Engineer: A loop leucine, with two arginines nearby, marks this site on the NusG-like N-terminal domain-containing protein from Timema.

The target is: MQFVYFTDVIDVVHSSKKVRLGKLTEVIGKHRPLWPKYGEYRFVPRQRWLHNLEHGGIVLLYHPCVNPLALDRLKSMVTNCIRKHVITPFTLLDEERPFALLAWGCRLTMSVPSYAVVKDFIMKHALRGPEMLDTEGQYDLELMVPAGKVSRMAFDELCPYD

The starting 91-residue minibinder is: MLSPLEYKKIRQELVMLMSEAHDLVREDIDKGGNNPELEKKIMEKLDRMEDLIELIGEEEYNELSEIVKSWLENGYDIEFLPNGSFRPVNQ

A model of the two together, with the target as the first chain:
Amino acid sequence: MQFVYFTDVIDVVHSSKKVRLGKLTEVIGKHRPLWPKYGEYRFVPRQRWLHNLEHGGIVLLYHPCVNPLALDRLKSMVTNCIRKHVITPFTLLDEERPFALLAWGCRLTMSVPSYAVVKDFIMKHALRGPEMLDTEGQYDLELMVPAGKVSRMAFDELCPYD
Amino acid sequence: MLSPLEYKKIRQELVMLMSEAHDLVREDIDKGGNNPELEKKIMEKLDRMEDLIELIGEEEYNELSEIVKSWLENGYDIEFLPNGSFRPVNQ
């Protein structure tokens, strides 16, 4: 077994913020059942949520020390746009841009959440993984809020409440 | 084809791995998260679990996981017996 935590990074400059878009060039190998159920976690190890990207999901990462009101707004933006989300802290984020959204091959980093930017990223990059599935993974250690409790759209819908 | 004893031991090992992964994730959280050494250990446990799931099937694993998750969420420890069985115990 191998730790694989490297990506090619493709930066996307947001017009009013320093935003960077990452590209993951290696996929953790086998498609196995212990990838995260969609939802908000107390913590998910990075190796686990990399699998969600392959299935077309969005991963919301945040630094643990961010402003909780800003984080709550960002969570609402994401949960209202996509059921296939994983939300978890990530201590390795740059403190100047402590919020990130990840999709397969793409990364957006943000200092201040913006709905327009978040929606555009999700609409352009979500549901575009190489191994699209209509099911969920079985990993749920420290799952706090299952996506089905807060995101009412189908797995193939994006931002239906515009 | 797995013998009854082999099947029972695979189930027991899966439960041990679930408990160990649960404890490692909580330790990582307590230490601030994203600790590389703990993340490596967690991955090793989960990789072994996936190998065992291939042997018993996902449906069997899902049923087992729901039981064990209930025990862990309610704060039980798990006792592992030499005959391959396991049971919840108070902390």

Analyst: Every structure and binding effect here is computed, not measured. Each round mutates the reference, the best design so far. Residues are the binder's unless marked as the target's.

Engineer: What is the net effect of E to I at position 39?

Analyst: A large predicted loss in binding. E39, in helix 2, only grazes target F43, P45 and R46. The variant has no reliable bound structure, so contacts cannot explain the drop.

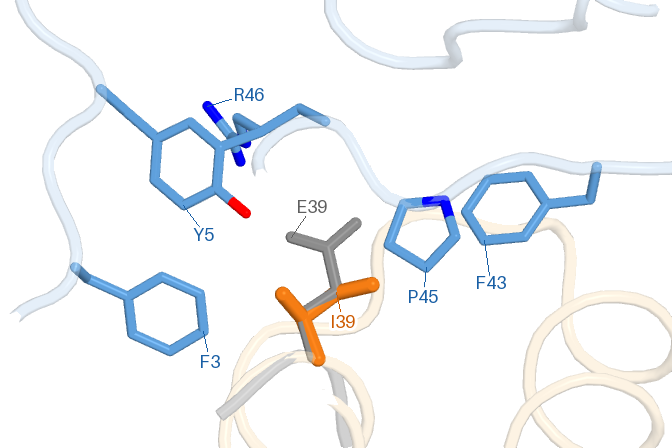
E (gray) to I (orange) at position 39, overlaid on the reference pose, with target F43, P45 and R46 in blue. Only one of the repeated predictions is pictured each time, with dashes for its possible hydrogen bonds; the discussion ignores those that don't recur across predictions.

Engineer: If we change E to N at position 50, do we lose affinity?

Analyst: Yes, predicted affinity falls. This helix 2 residue keeps its hydrogen bond to the target L34 backbone but loses contact with target P33 and salt bridges to target R32 and R48. The missing charge probably matters here.

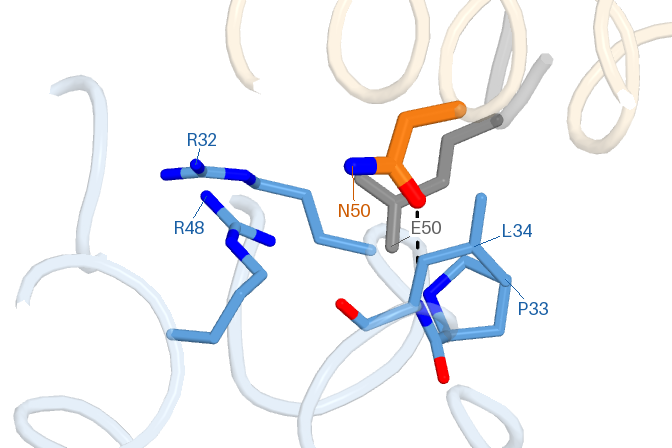
E to N at position 50, with target R32, P33, L34 and R48.

Engineer: Could V to I at position 25, I to P at 29 and E to K at 50 weaken the interaction?

Analyst: Yes, severe weakening is predicted, with no dependable pose. Proline may distort helix 1 where I29 meets target R42, F43 and E142, and lysine may repel the target arginines.

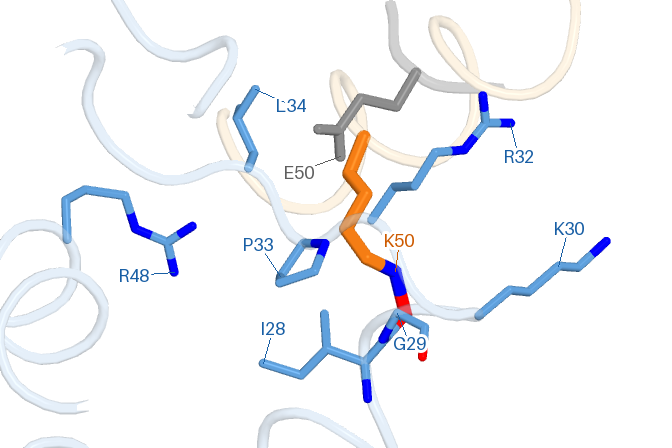
E to K at position 50, with target R32, L34 and R48.

Engineer: How would D to N at position 28 change the interaction?

Analyst: It is predicted to strengthen it, making this the reference. D28, in helix 1, rests against target F43, while N28 hardly reaches it. Removing charge beside that ring may help, as may new M43 contacts with target P45 and R48.

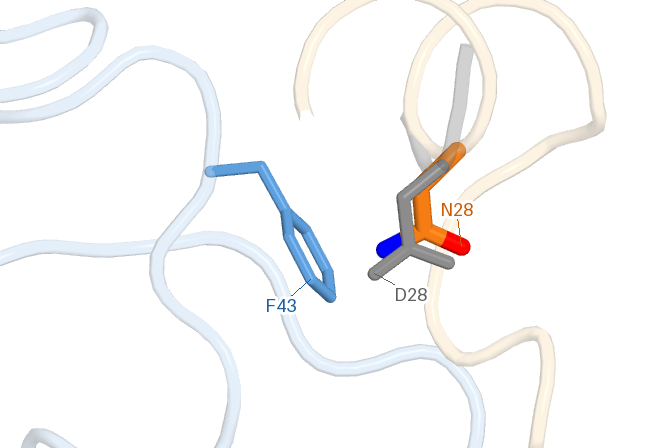
D to N at position 28, with target F43.

Engineer: Do M to L at position 43, E to V at 50 and Y to H at 61 improve binding?

Analyst: No, a large predicted regression, without a trustworthy pose. All three original residues touch the target, and valine cannot replace E50's salt bridges, but the blame cannot be divided.

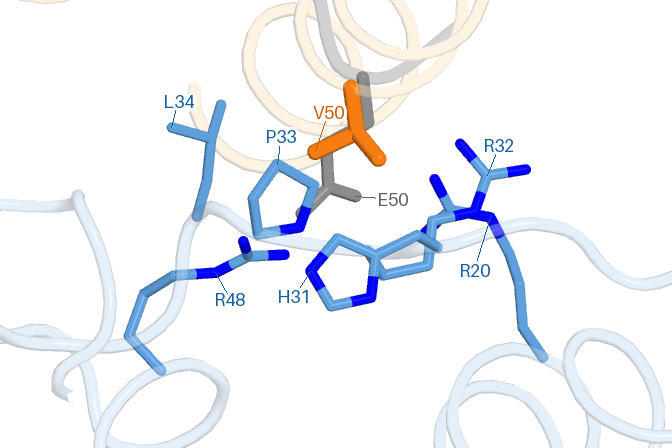
E to V at position 50, overlaid on the reference pose, with target R32, L34 and R48.

Engineer: What is the net effect of A to L at position 21, N to K at 34 and D to E at 51?

Analyst: A large computed loss, leaving the binder's placement uncertain. Loop residue N34 lies against target F43 and F90 and hydrogen-bonds to target T91. Lysine may fit poorly there, though either companion could be responsible.

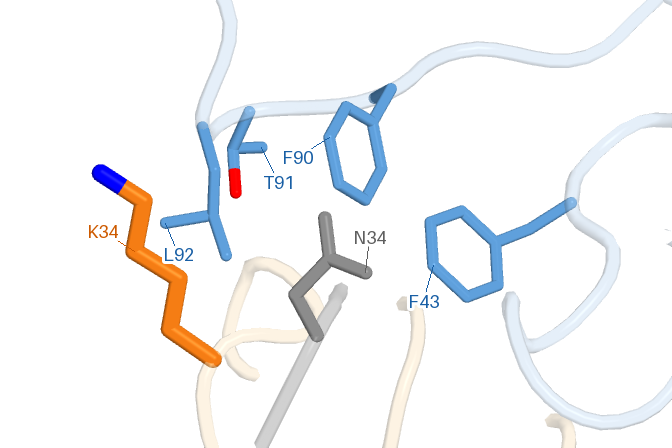
N to K at position 34, overlaid on the reference pose, with target F43, F90 and T91.

Engineer: With M to K at position 18, N to Q at 34 and M to E at 43, do we lose affinity?

Analyst: No, we gain predicted affinity, and all three carry forward. Unlike the unengaged M18, K18 pairs with target D140 and touches target L141. Q34 preserves the amide's hydrogen bonds, and E43 bridges to target R48. These charge pairs plausibly help, although K69 and D47 lose theirs.

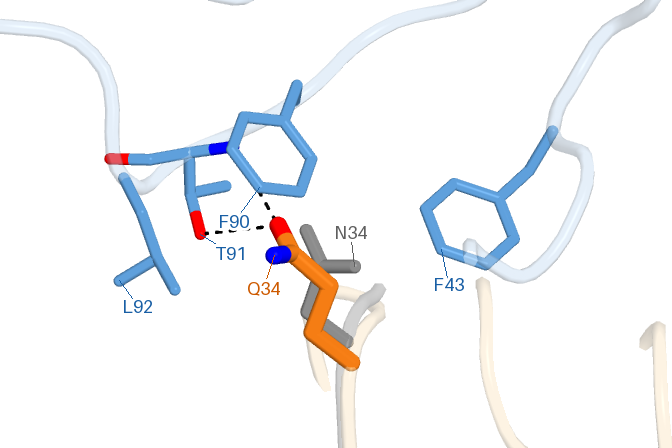
N to Q at position 34, with target F43, F90 and T91.

Engineer: Could D to E at position 51, Y to H at 61 and E to D at 66 weaken binding?

Analyst: Yes, modelled binding weakens greatly. Positions 51 and 66 lose salt bridges to target K30 and K37. In helix 3, H61 hydrogen-bonds to target Q138 but gives up tyrosine's packing against target L34 and Q138. Any of these could contribute.

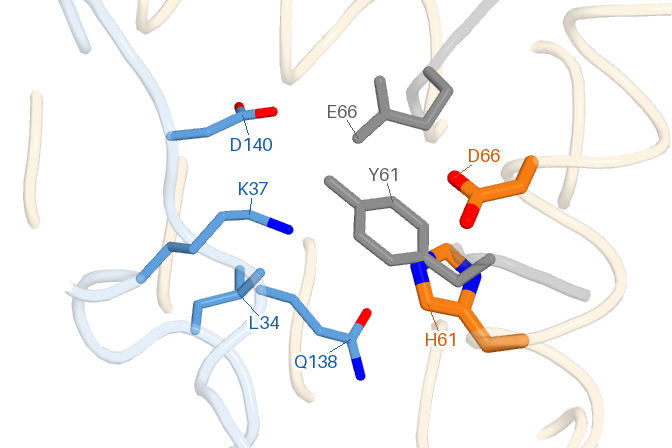
Y to H at position 61 and E to D at 66, with target L34, K37, Q138 and D140.

Engineer: How would E to D at position 50 change the interaction?

Analyst: No real change is expected, and the reference stays. The shorter acid still reaches target R32, R48 and the L34 backbone.

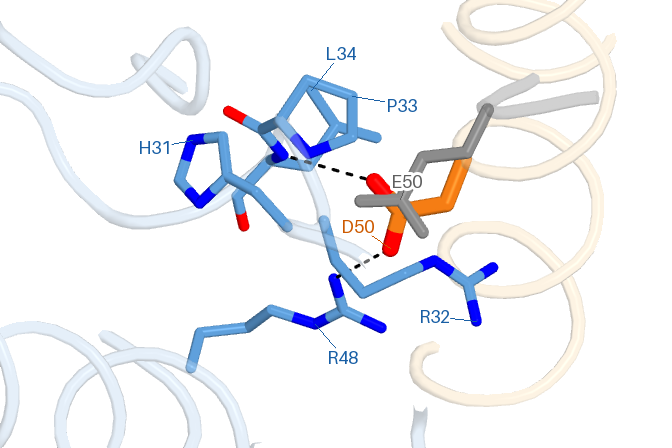
E to D at position 50, with target R32, L34 and R48.

Engineer: Are E to L at position 43, L to V at 46 and N to S at 62 an improvement?

Analyst: No, predicted binding is neither better nor worse, so none is kept. L43 replaces the salt bridge to target R48 with packing, perhaps compensating. V46 retains target L34 and Y139, while S62 eases away from target Q138.

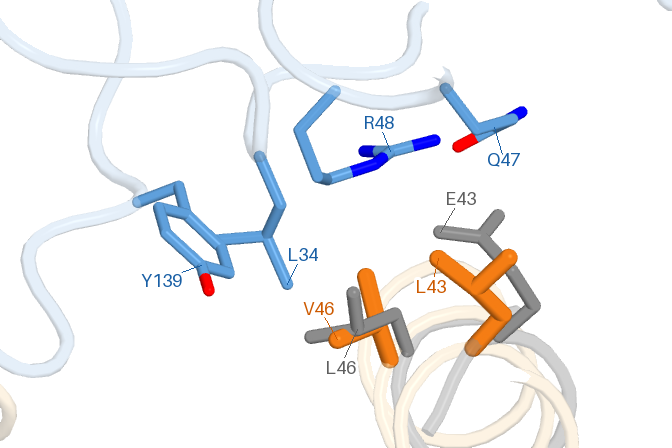
L to V at position 46 and E to L at 43, with target L34, Q47, R48 and Y139.

Engineer: What is the net effect of H to Q at position 22?

Analyst: Essentially none is predicted, so H22 stays. Both side chains merely brush target L141 and E142.

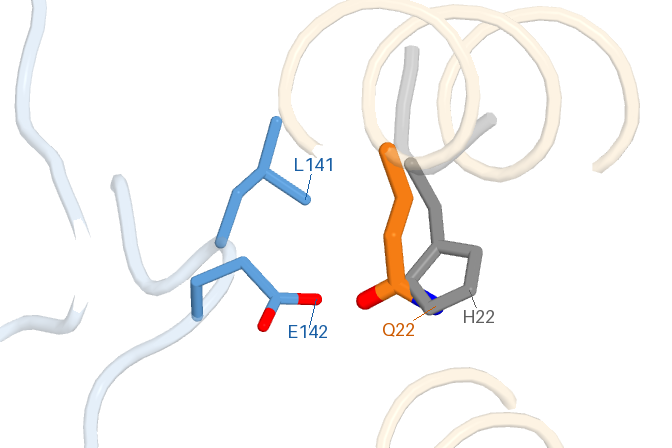
H to Q at position 22, with target L141 and E142.

Engineer: If we combine E to D at position 50, N to S at 62 and S to K at 65, do we lose affinity?

Analyst: No, computed affinity rises, and this becomes the reference. S65 scarcely reaches target D140, whereas K65 forms a salt bridge with it. Both K65 and S62 hydrogen-bond to target Q138. D50 keeps the bridge to target R48 but not R32. Since D50 alone is neutral, the helix 3 mutations probably contribute.

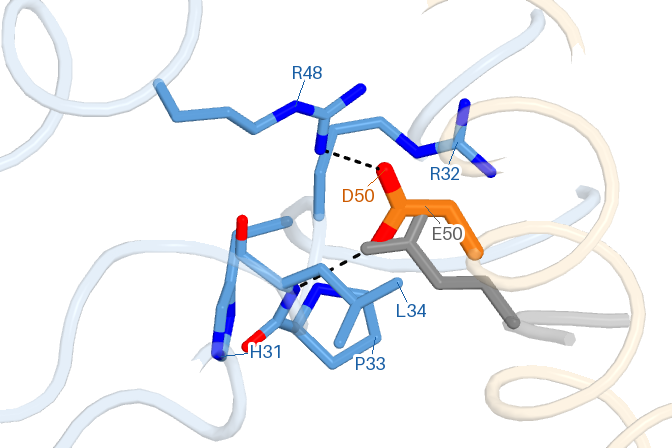
E to D at position 50, with target R32, P33, L34 and R48.

Engineer: Could R to A at position 26, E to D at 39 and E to K at 54 weaken the interaction?

Analyst: Yes, weakening is expected. Two salt bridges disappear, R26 with target E142 and E54 with target R32, a likelier cause than losing E39's faint contact.

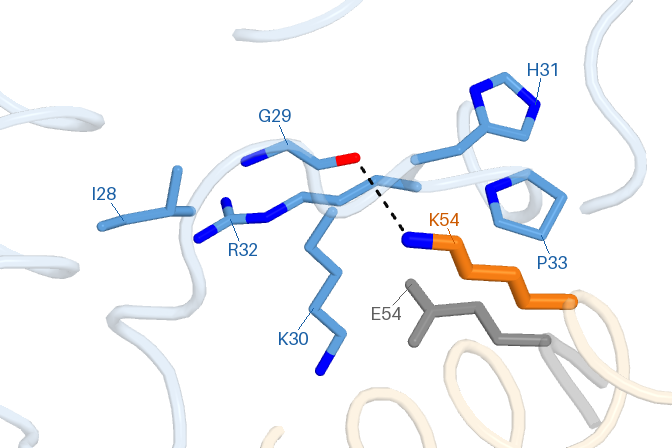
E to K at position 54, with target K30, H31, R32 and P33.

Engineer: How would H to M at position 22, V to Y at 25 and D to F at 50 change binding?

Analyst: Predicted binding weakens sharply, and no credible pose emerges. The mutations remove H22's hydrogen bond to target E142 and D50's charge, and two added rings may crowd the interface.

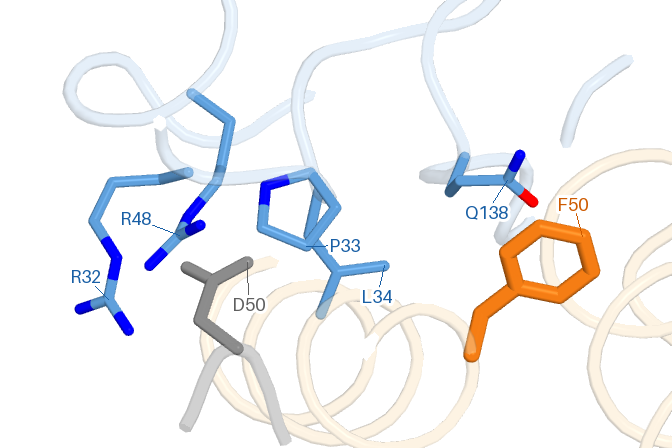
D to F at position 50, overlaid on the reference pose, with target R32, L34 and R48.

Engineer: Is D to N at position 50 an improvement?

Analyst: No, modelled binding is similar, and D50 stays. N50 loses the bridge to target R48 but keeps the packing and backbone hydrogen bond. Asparagine hurts in the starting design; here E43, also paired with target R48, may make this charge dispensable.

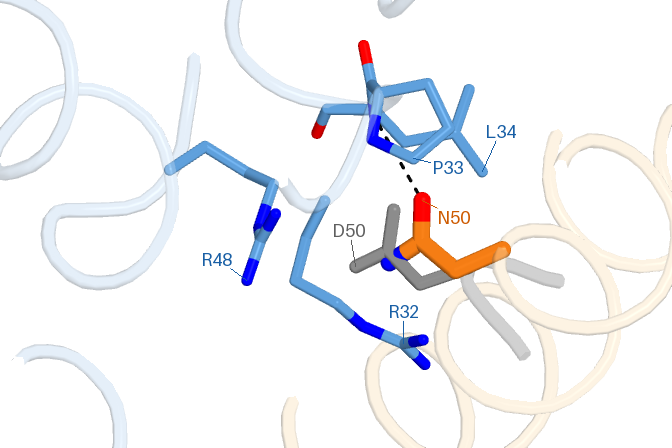
D to N at position 50, with target R32, P33, L34 and R48.

Engineer: What is the net effect of P to K at position 4, H to Q at 22 and S to A at 70?

Analyst: No net effect is predicted, and the reference stands. Positions 4 and 70 make no lasting target contact. Q22 loses histidine's packing and hydrogen bond to target E142, suggesting these add little.

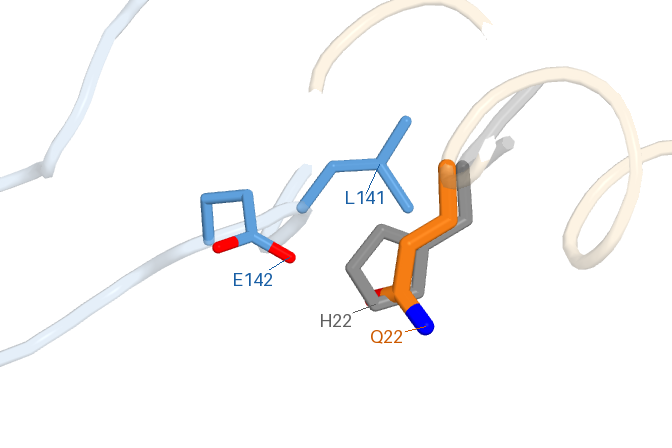
H to Q at position 22, with target L141 and E142.

Engineer: With E to I at position 39, E to P at 58 and K to S at 65, do we lose affinity?

Analyst: No, predicted affinity holds, though none carries forward. I39 settles against target F43, while E58's hydrogen bonds to target H31 and Q138 vanish, as do K65's polar links. New packing may compensate, but the contacts do not explain why I39 fares so badly in the starting design.

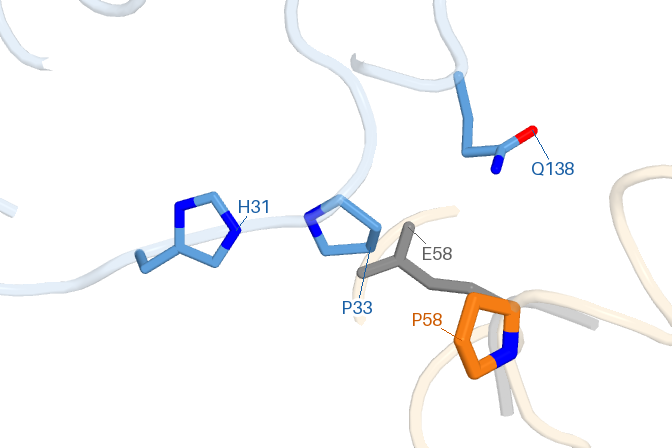
E to P at position 58, with target H31, P33 and Q138.

Engineer: Could K to M at position 18, D to E at 51 and Y to F at 61 weaken binding?

Analyst: Yes, weaker binding is predicted. Positions 18 and 51 lose salt bridges to target D140 and R32. F61 keeps touching target Q138 and adds target L34, so the lost charge pairs seem the likelier cause.

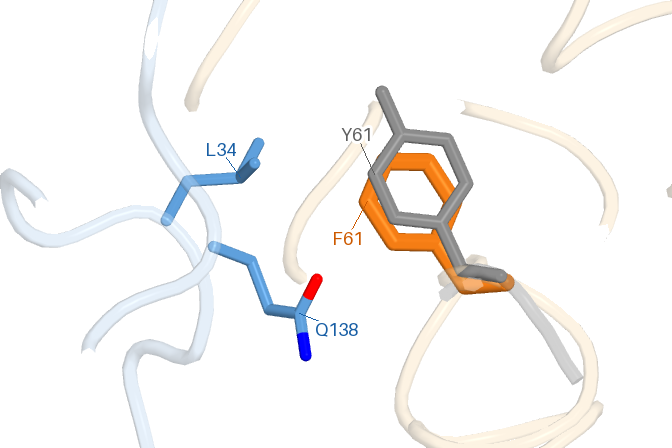
Y to F at position 61, with target L34 and Q138.

Engineer: Which design comes out best?

Analyst: The reference from round twelve, predicted to bind far better than the start. It carries K18, N28, Q34, E43, D50, S62 and K65.

Its sequence is: MLSPLEYKKIRQELVMLKSEAHDLVRENIDKGGQNPELEKKIEEKLDRMDDLIELIGEEEYSELKEIVKSWLENGYDIEFLPNGSFRPVNQ

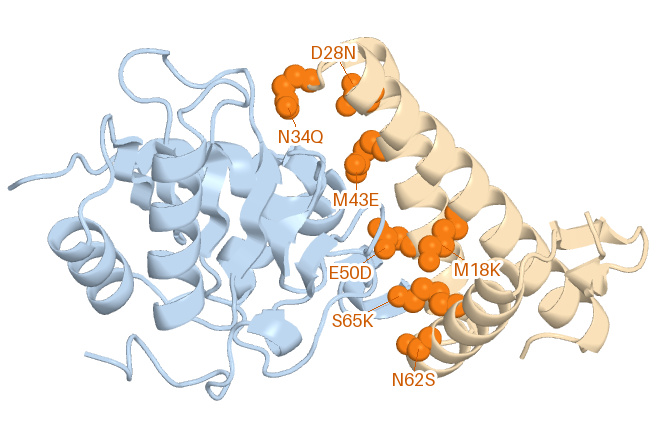
The final complex, target pale blue and binder pale orange, with side chains that differ from the start as orange spheres.

Engineer: What does this target want from a binder?

Analyst: The predictions favor hydrophobic packing bordered by complementary charges. L46, M49 and I53 cover target L34, and I29 meets target F43, though none is tested alone. Basic residues at 18, 65 and 26 face target D140 and E142, while acids at 43, 47, 50, 51 and 54 face target R32 and R48. Amides suit 28 and 34, and E58, S62 and an aromatic ring at 61 surround target Q138. Only N28 has an isolated gain.

Position 50 favors an acid that hydrogen-bonds to the target L34 backbone, with asparagine tolerated in the final design. The predictions argue against K, V or F there, proline at 29, lysine at 34 or 54, glutamate at 51 and histidine at 61, though each of those warnings comes from combined mutations.